# Mutating an antibody Fv against ribosomal protein S8

The target is archaeal 30S ribosomal protein S8: MAQFDHLASMLNHIINSKRVRKHECQFRPSNKLLVKVLEIMKDGGYIEEVKQVKDSRGGAIGIKLGKLNFCKAIKPRFNVKKENFDKYVRRYLPSRNLGIIIVSTTKGLMTHEEAIEQNLGGRLLAFCY

The starting Fv, numbered sequentially along each chain: VH: QVQLVQSGAEVKKPGSSVKVSCKASGGISDSYSTSWVRQAPGQGLEYLGWIRSISGATKYNEKFKGRVTITADKSTSTAYMELSSLRSEDTAVYYCARLDFSADEDEDDEEYWGQGTMVTVSS VL: DVVMTQSPLSLPVTLGQPASISCRSSQSLFSKYGTTNLYWFQQRPGQSPRRLIYKVSKRASGVPDRFSGSGSGTDFTLKISRVEAEDVGVYYCMQDLQLPYTFGQGTKLEIK

Computed backbone of the complex, before any changes:
């Protein structure tokens, strides 16, 4: 059975919505991972608001778009040692001072800079800028 | 084996533009960047800028004040560098270089260079 | 811009003897990500450049172990333990810490 990746689908939907100049979009299904990723993006100003939408179809995520040029899920979800983040910053981000990589660590989801500050490695989930 | 083949030498007049192509063949990676570097006769290397395959993001050396434009066409595996408002000091060999990002944490990325394209700017 | 200064600019060497090339940057090349962003390139006569050393001391694929790099902060060295005829060419240091990426002036290595 092929693996279904809701994170990749949501981030593609976001950037497609941004490209047609929408100010907001909605994604189904809602789950904890997706909401956590969006909250990290919101903390960076890439997403303005995240709202869980309750309805008869099992729930969705309302997303108000912010200052976002690009976002994408990282595949495969590389396991990265704390000293090796520069390789992936160089690969995915426009500069060392612009954008974020979202990392799943033993202490939860955070940005790559937060992970470095806490001396943590982890699995790379997505990037945006 | 990735091989980069660049377009042929060009002679241009001051004030015109040149567009150099760089076609990749062989092993295919979806995640790479293409950089452009030039070398004036008898001189060292100078970075112009780069483009990333995943996002199409570009970055340029500000020295050129918007005269350089780097683009790519994924369907033909070809990158382009266009330099406008040419001056005599733009006479140089222009190289493309491609960096294929490794999936292996412990391996470096693979780097490939084109053969160079001589651009001569003279009146 | 980060200025990269190489010494010497011309390096005649006897075949089989060691060679050493110095590179100094105008600012530290250590990044906030724990890496030092210094590279060495070789350009043989009539050829395109190729990367020899990345991240100060790591040899790129296919580079003989007679090439080694060292240094930290602003001062870096490329060493060739025993120069061979095929090592003739120009050697450049380069930084990718910040834009624009910059190269040193080059060191021309020749067999005397």
């Amino acid at each position: 059975m092929a693996q279904f990746d809701h994170l990749a689908s949501m981030l593609n939907h976001i950037i497609n919505s941004k490209r047609v100049r929408k100010h907001e979009c909605q994604f189904r299904p809602s789950n904890k991972l997706l909401v956590k990723v969006l909250e990290i993006m919101k903390d960076g100003g890439y997403i303005e608001e995240v709202k869980q939408v309750k309805d008869s179809r099992g729930g969705a995520i309302g997303i108000k778009l912010g200052k976002l040029n690009f976002c994408k899920a990282i595949k495969p979800r590389f396991n990265v040692k704390k000293e090796n983040f520069d390789k992936y910053v160089r690969r995915y981000l426009p500069s060392r001072n612009l954008g974020i990589i979202i990392v799943s660590t033993t202490k939860g989801l955070m940005t790559h800079e937060e992970a470095i500050e806490q001396n943590l490695g982890g699995r790379l989930l997505a990037f945006c800028y | 084996q990735v091989q980069l083949v660049q377009s042929g030498a060009e002679v241009k007049k001051p004030g015109s533009s040149v567009k150099v192509s760089c076609k990749a063949s062989g092993g295919i990676s979806d995640s790479y960047s293409t950089s452009w570097v030039r070398q004036a006769p008898g001189q060292g290397l100078e970075y112009l800028g780069w483009i990333r395959s995943i996002s199409g993001a570009t970055k340029y050396n500000e020295k050129f004040k918007g005269r350089v434009t780097i683009t790519a066409d994924k369907s033909t595996s070809t990158a382009y560098m266009e330099l406008s408002s040419l001056r005599s000091e733009d006479t140089a060999v222009y190289y493309c270089a491609r960096l294929d990002f490794s999936a292996d944490e412990d391996e470096d990325d693979e780097e490939y260079w084109g053969q160079g394209t001589m651009v001569t700017v003279s009146s | 811009d980060v200025v990269m200064t190489q010494s010497p600019l011309s390096l005649p060497v006897t075949l089989g003897q060691p060679a050493s090339i110095s590179c100094r940057s105008s600012q530290s090349l250590f990044s906030k990500y724990g890496t030092t962003n210094l590279y060495w390139f070789q350009q043989r006569p009539g050829q395109s450049p190729r990367r020899l050393i990345y991240k100060v001391s790591k040899r790129a694929s296919g580079v003989p172990d007679r090439f080694s790099g060292s240094g930290s902060g602003t001062d870096f060295t490329l060493k060739i333990s025993r120069v061979e005829a095929e090592d003739v060419g120009v050697y450049y240091c380069m930084q990718d810490l910040q834009l624009p990426y910059t190269f040193g002036q080059g060191t021309k290595l020749e067999i005397k």

Nothing here comes from experiment: every structure and every effect on binding is predicted.

## Light S31A and N37Q

Q: In CDR-L1, light S31 grazes target D86 and R96, and light N37 hydrogen-bonds to that arginine. Could S31A with N37Q cost the binder some grip?

A: Yes, the predicted grip loosens, so the starting design remains the reference, our best so far. The candidate cannot be placed reliably on the target, leaving the cause unknown.

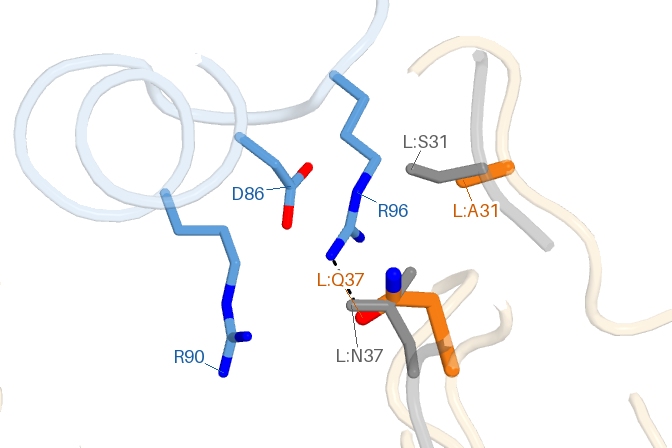
Light S31A and N37Q near target D86, R90 and R96, with old side chains gray, new ones orange and target residues blue. In every panel, a dashed line is a polar contact in that particular model; the text follows the consensus of the predictions, so the two can differ.

## Light D96L

Q: Light D96 in CDR-L3 forms a salt bridge with target R90 and a backbone hydrogen bond to target R96. True or false: D96L would boost affinity.

A: False; predicted affinity goes down. The new pose is uncertain, but leucine cannot pair with arginine's charge, which probably matters here.

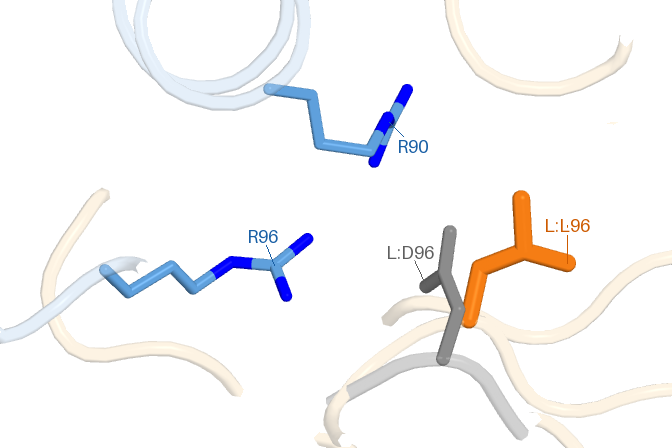
Light D96L beside target R90 and R96.

## Heavy S55F and A57V

Q: In CDR-H2, heavy S55 rests against target F70 and hydrogen-bonds to target Y129, which heavy A57 skims. Given S55F and A57V, would the binder hold on more firmly?

A: No, less firmly, by prediction. No trustworthy structure emerges; crowding or the loss of serine's hydroxyl may be responsible.

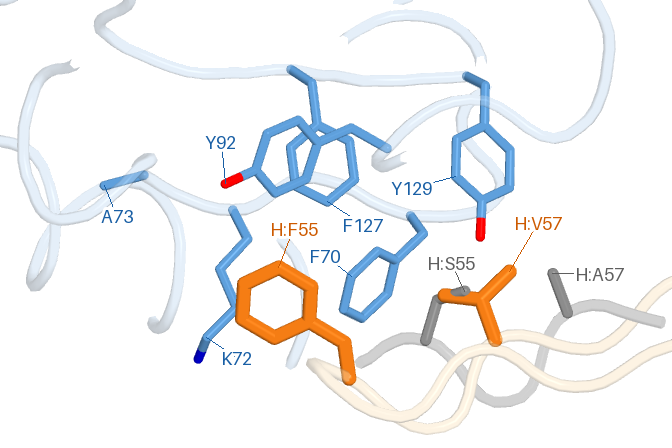
Heavy S55F and A57V with target F70, K72 and Y129.

## Heavy S31R and S55L

Q: Heavy S31 in CDR-H1 just reaches target R91, while heavy S55 contacts target F70 and Y129. After S31R and S55L, does the Fv bind more or less avidly?

A: Less avidly, the prediction suggests, with no settled pose. Repulsion between arginines and a poor fit for leucine are both plausible.

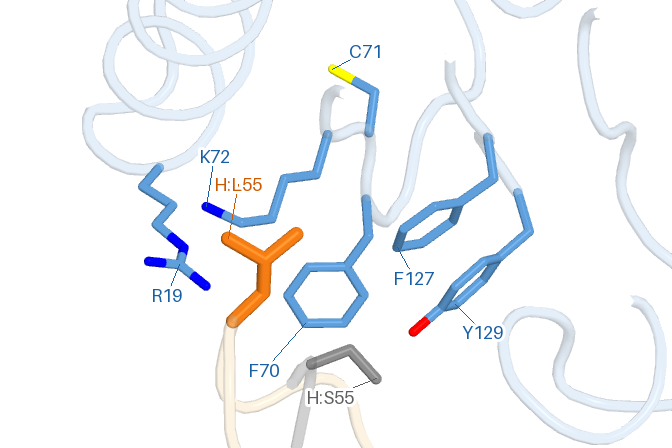
Heavy S55L near target F70, K72 and Y129.

## Heavy S102I and light S31R

Q: Heavy S102 in CDR-H3 hydrogen-bonds through its backbone to target R91; light S31 brushes target D86 and R96. Does combining heavy S102I with light S31R enhance affinity over the reference?

A: No, computed affinity is diminished. Both side chains grow and may not fit, but without dependable contacts neither can be singled out.

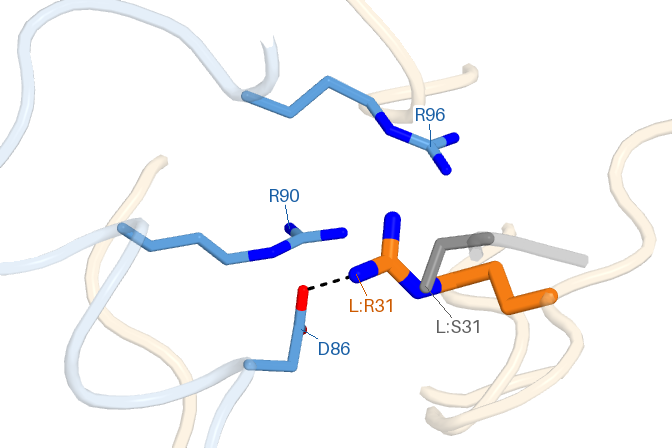
Light S31R with target D86, R90 and R96.

## Heavy A57K and light L97G

Q: Heavy A57 lies at the edge of target Y129, and the backbone of light L97 hydrogen-bonds to target R96. Could A57K with L97G loosen the grip?

A: Yes, the modelled grip loosens, and the geometry is unresolved. Lysine may be unwelcome near this basic surface, or glycine may make CDR-L3 too flexible.

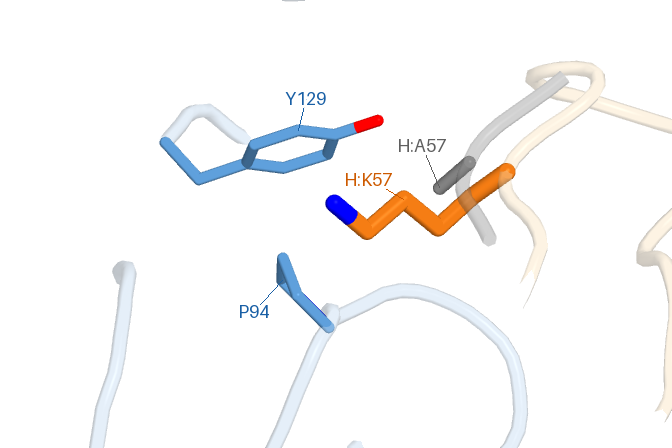
Heavy A57K beside target P94 and Y129.

## Heavy S102W and A103V

Q: Heavy S102 makes its backbone bond to target R91, and heavy A103 grazes target F78. True or false: S102W with A103V would raise affinity.

A: False; expected affinity falls. Tryptophan may be too bulky for this loop, though an unreliable pose and a second mutation leave that a guess.

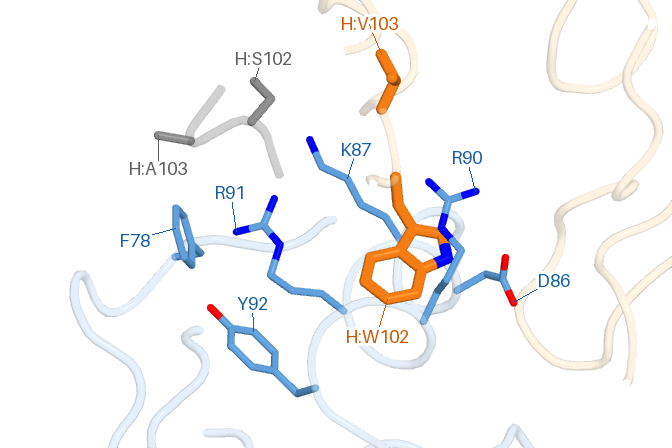
Heavy S102W and A103V, laid onto the earlier design's pose, near target F78, K87 and R91.

## Heavy I54P

Q: Heavy I54 in CDR-H2 nestles against target K72, Y92 and F127. With I54P, would the binder hold the target more firmly?

A: No, the predicted hold is less firm, and the starting design is still the reference. The new contacts are uncertain, but proline offers less hydrophobic surface and could distort the loop.

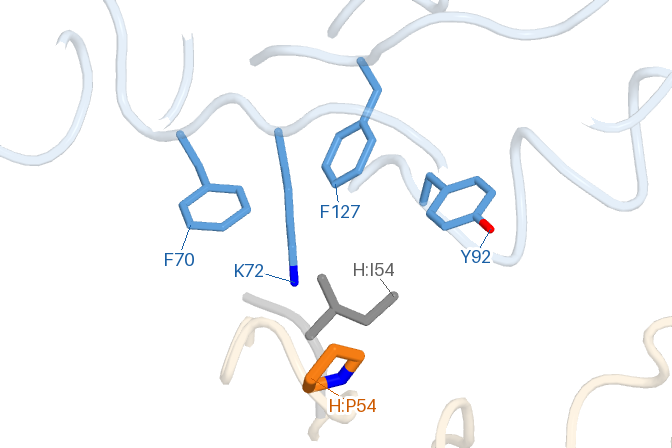
Heavy I54P among target F70, K72, Y92 and F127.

## Heavy F101Y and A103D

Q: In CDR-H3, heavy F101 leans on target R91, and heavy A103 scarcely meets target F78. After F101Y and A103D, is binding more or less avid?

A: More avid, it is predicted, and this candidate becomes the reference. Heavy Y101 keeps its contact, while heavy D103 settles against target F78 and forms a salt bridge with target R91. Elsewhere, heavy I54 leaves target K72 and light T35 loses its hydrogen bond to target D86. The new charge pair is a plausible benefit, but either mutation could contribute.

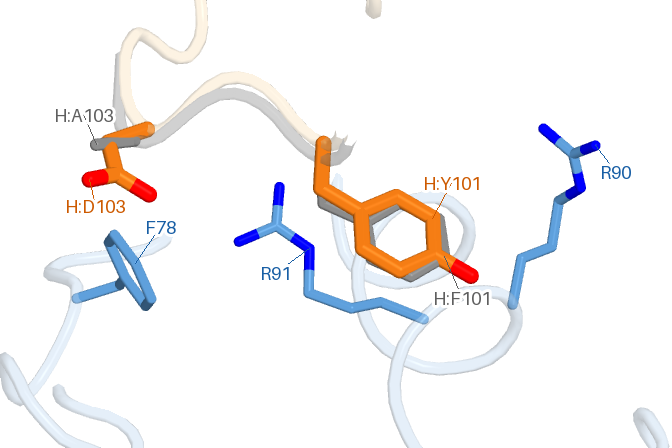
Heavy F101Y and A103D with target F78, R90 and R91.

## Light N37A

Q: Light N37 hydrogen-bonds to target R96. Does the N37A candidate show enhanced affinity over the reference?

A: Yes, predicted affinity is enhanced, and N37A is carried forward. Alanine only brushes the arginine, while light T35 regains its hydrogen bond to target D86. Perhaps a smaller residue lets CDR-L1 settle, which would also fit the earlier setback involving the longer glutamine.

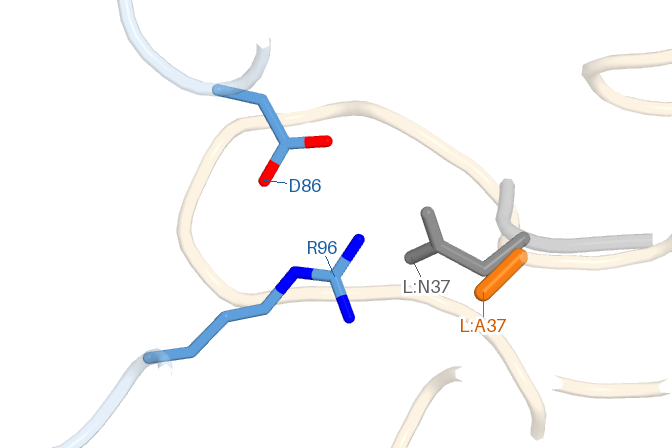
Light N37A near target D86 and R96.

## Heavy S102A

Q: The backbone of heavy S102 now hydrogen-bonds to target K87 and R91. Could S102A cost some grip?

A: No, the computed grip stays about as before, and the reference keeps serine. Alanine retains the backbone bond to target R91 but not K87; heavy D103 loses its salt bridge, and heavy E105 a hydrogen bond to target Y88. These losses do not explain a level result, but serine's hydroxyl appears dispensable.

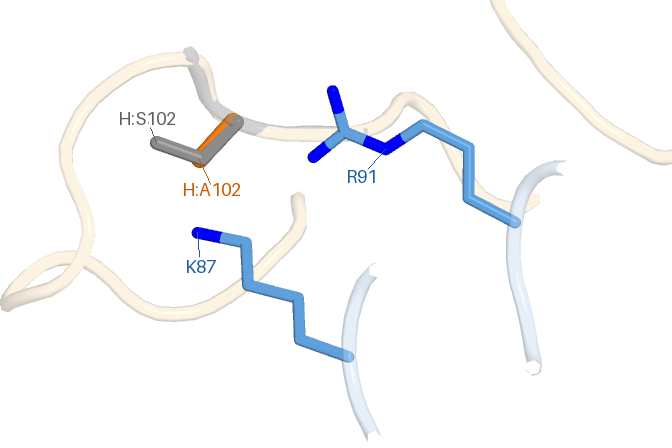
Heavy S102A beside target K87 and R91.

## Heavy S31D

Q: Heavy S31 makes only glancing contact with target R91. True or false: S31D would boost affinity.

A: True, predicted affinity goes up, giving a new reference. Aspartate forms a salt bridge with target R91, the likely source of the gain. Heavy D109 also pairs with target K87, and light Y39 hydrogen-bonds to target R90, although target R91 loses its packing against heavy R52 and its bond to the heavy S102 backbone.

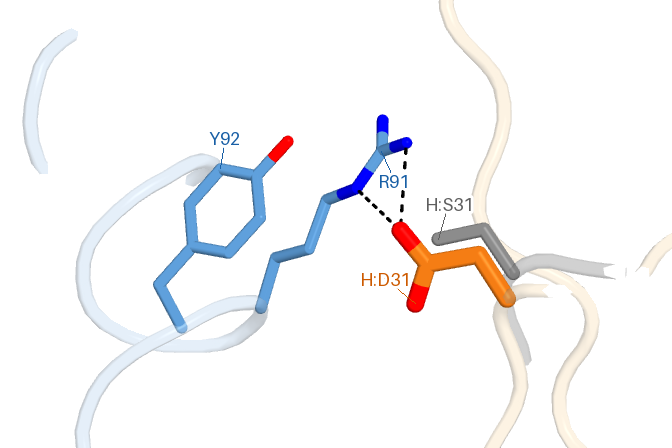
Heavy S31D with target R91 and Y92.

## Heavy D31T

Q: Heavy D31 pairs with the charge of target R91. If the binder carried D31T, would it hold on more firmly?

A: No, less firmly in the model, so aspartate stays. Threonine touches the arginine without a salt bridge, and heavy D109 loses its pairing with target K87. The backbone bond from heavy S102 to target R91 returns, but apparently cannot make up for the missing charge.

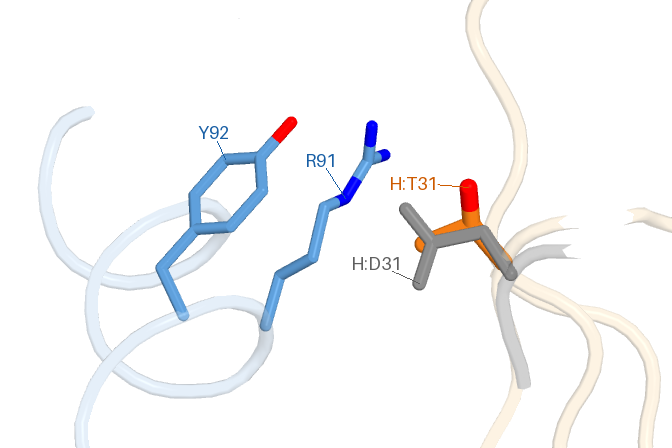
Heavy D31T with target R91 and Y92.

## Heavy R52E and A57V

Q: Heavy R52 in CDR-H2 hydrogen-bonds to the backbone of target R90, R91 and L93; heavy A57 skims target Y129. After R52E and A57V, does the Fv bind more or less avidly?

A: Far less avidly, by prediction, and the reference stands. Valine presses against target Y129, but glutamate hardly reaches target R91. Also gone are heavy W50's contact with target P94, heavy S55's hydrogen bond and heavy D103's salt bridge. R52E is the likelier culprit, though untested alone: glutamate cannot donate hydrogen bonds to backbone carbonyls, however basic the surrounding surface.

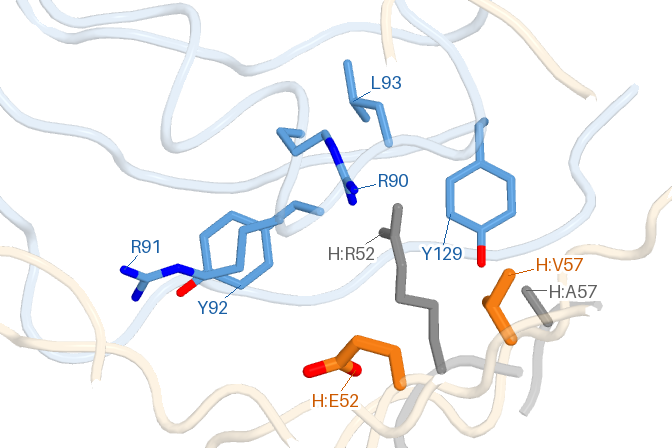
Heavy R52E and A57V near target R90, R91, L93 and Y129.

## Heavy S102A and light L99F

Q: Heavy S102 bonds through its backbone to target K87, and light L99 in CDR-L3 grazes target P94. Does S102A with L99F enhance affinity over the reference?

A: Yes, computed affinity is enhanced, and both mutations are kept. Alanine preserves the backbone bond, while phenylalanine finds no lasting target contact. Heavy D103 gains a backbone hydrogen bond to target Y88, and heavy E105 lies against target K81 and bonds to its backbone. Since S102A alone is neutral in an earlier reference, L99F may help indirectly, but that background differs.

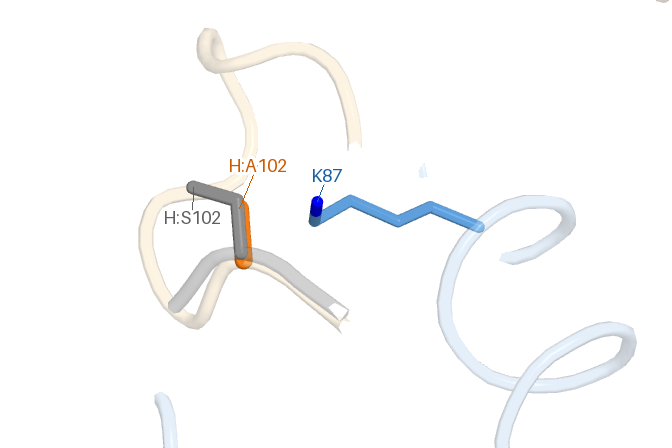
Heavy S102A beside target K87.

## Heavy D31S and Y101F

Q: Heavy D31 forms a salt bridge with target R91, and heavy Y101 rests on the same arginine. Could D31S with Y101F cost some grip?

A: Yes, the predicted grip loosens greatly, and neither is kept. Phenylalanine maintains its contact, but serine only brushes the arginine. Heavy I54 trades target K72 for Y92, and heavy A102 gains a backbone bond to target R91, while the newly gained hydrogen bonds to target Y88 and K81 disappear. The lost salt bridge probably explains part of the drop; tyrosine's hydroxyl may matter too.

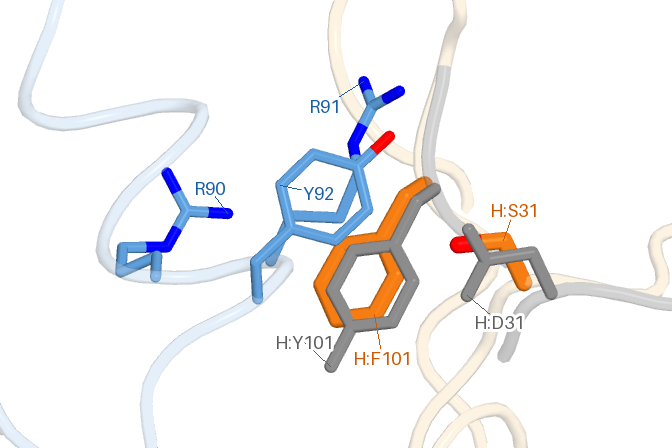
Heavy D31S and Y101F with target R90, R91 and Y92.

## The resulting design and the target's preferences

The best design carries heavy S31D, F101Y, S102A and A103D with light N37A and L99F. It is predicted to bind far better than the start, and its interface is modelled with confidence.

Its sequence: VH: QVQLVQSGAEVKKPGSSVKVSCKASGGISDDYSTSWVRQAPGQGLEYLGWIRSISGATKYNEKFKGRVTITADKSTSTAYMELSSLRSEDTAVYYCARLDYADDEDEDDEEYWGQGTMVTVSS VL: DVVMTQSPLSLPVTLGQPASISCRSSQSLFSKYGTTALYWFQQRPGQSPRRLIYKVSKRASGVPDRFSGSGSGTDFTLKISRVEAEDVGVYYCMQDLQFPYTFGQGTKLEIK

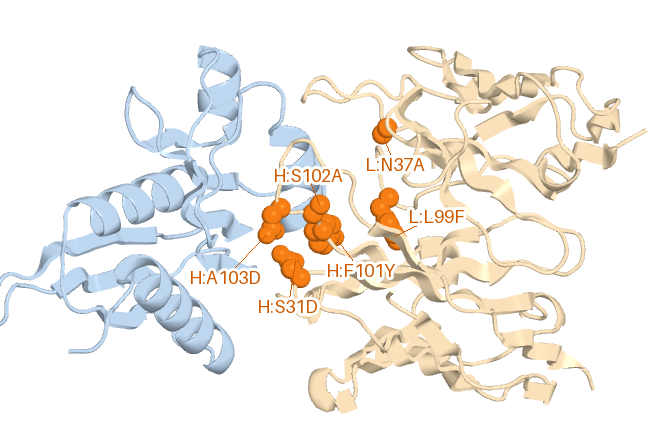
The whole final complex, with the target pale blue, the binder pale orange and side chains that differ from the start as orange spheres.

The predictions favor acidic side chains facing the target's basic patch of K87, R90, R91 and R96. Heavy D31 and D103 pair with target R91, heavy D109 with target K87 and R90, and light D96 with target R90 and R96. Single mutations support heavy D31 and light D96 most directly. Where the target presents backbone instead, a donor such as heavy R52 appears preferable.

Larger side chains supply the packing: heavy W50 on target P94, heavy I54 on target F70 and K72, heavy Y101 on target R91, and light Y33 among target V89, R96, H112 and I116. Small residues seem to suit other sites, with alanine at light 37, alanine or serine at heavy 102, and serine at heavy 55.

The predictions argue against removing the charge at heavy 31 or light 96, and against proline at heavy 54. On the less direct evidence of paired mutations, they also disfavor an acid at heavy 52 and added bulk at heavy 55, 57 or 102.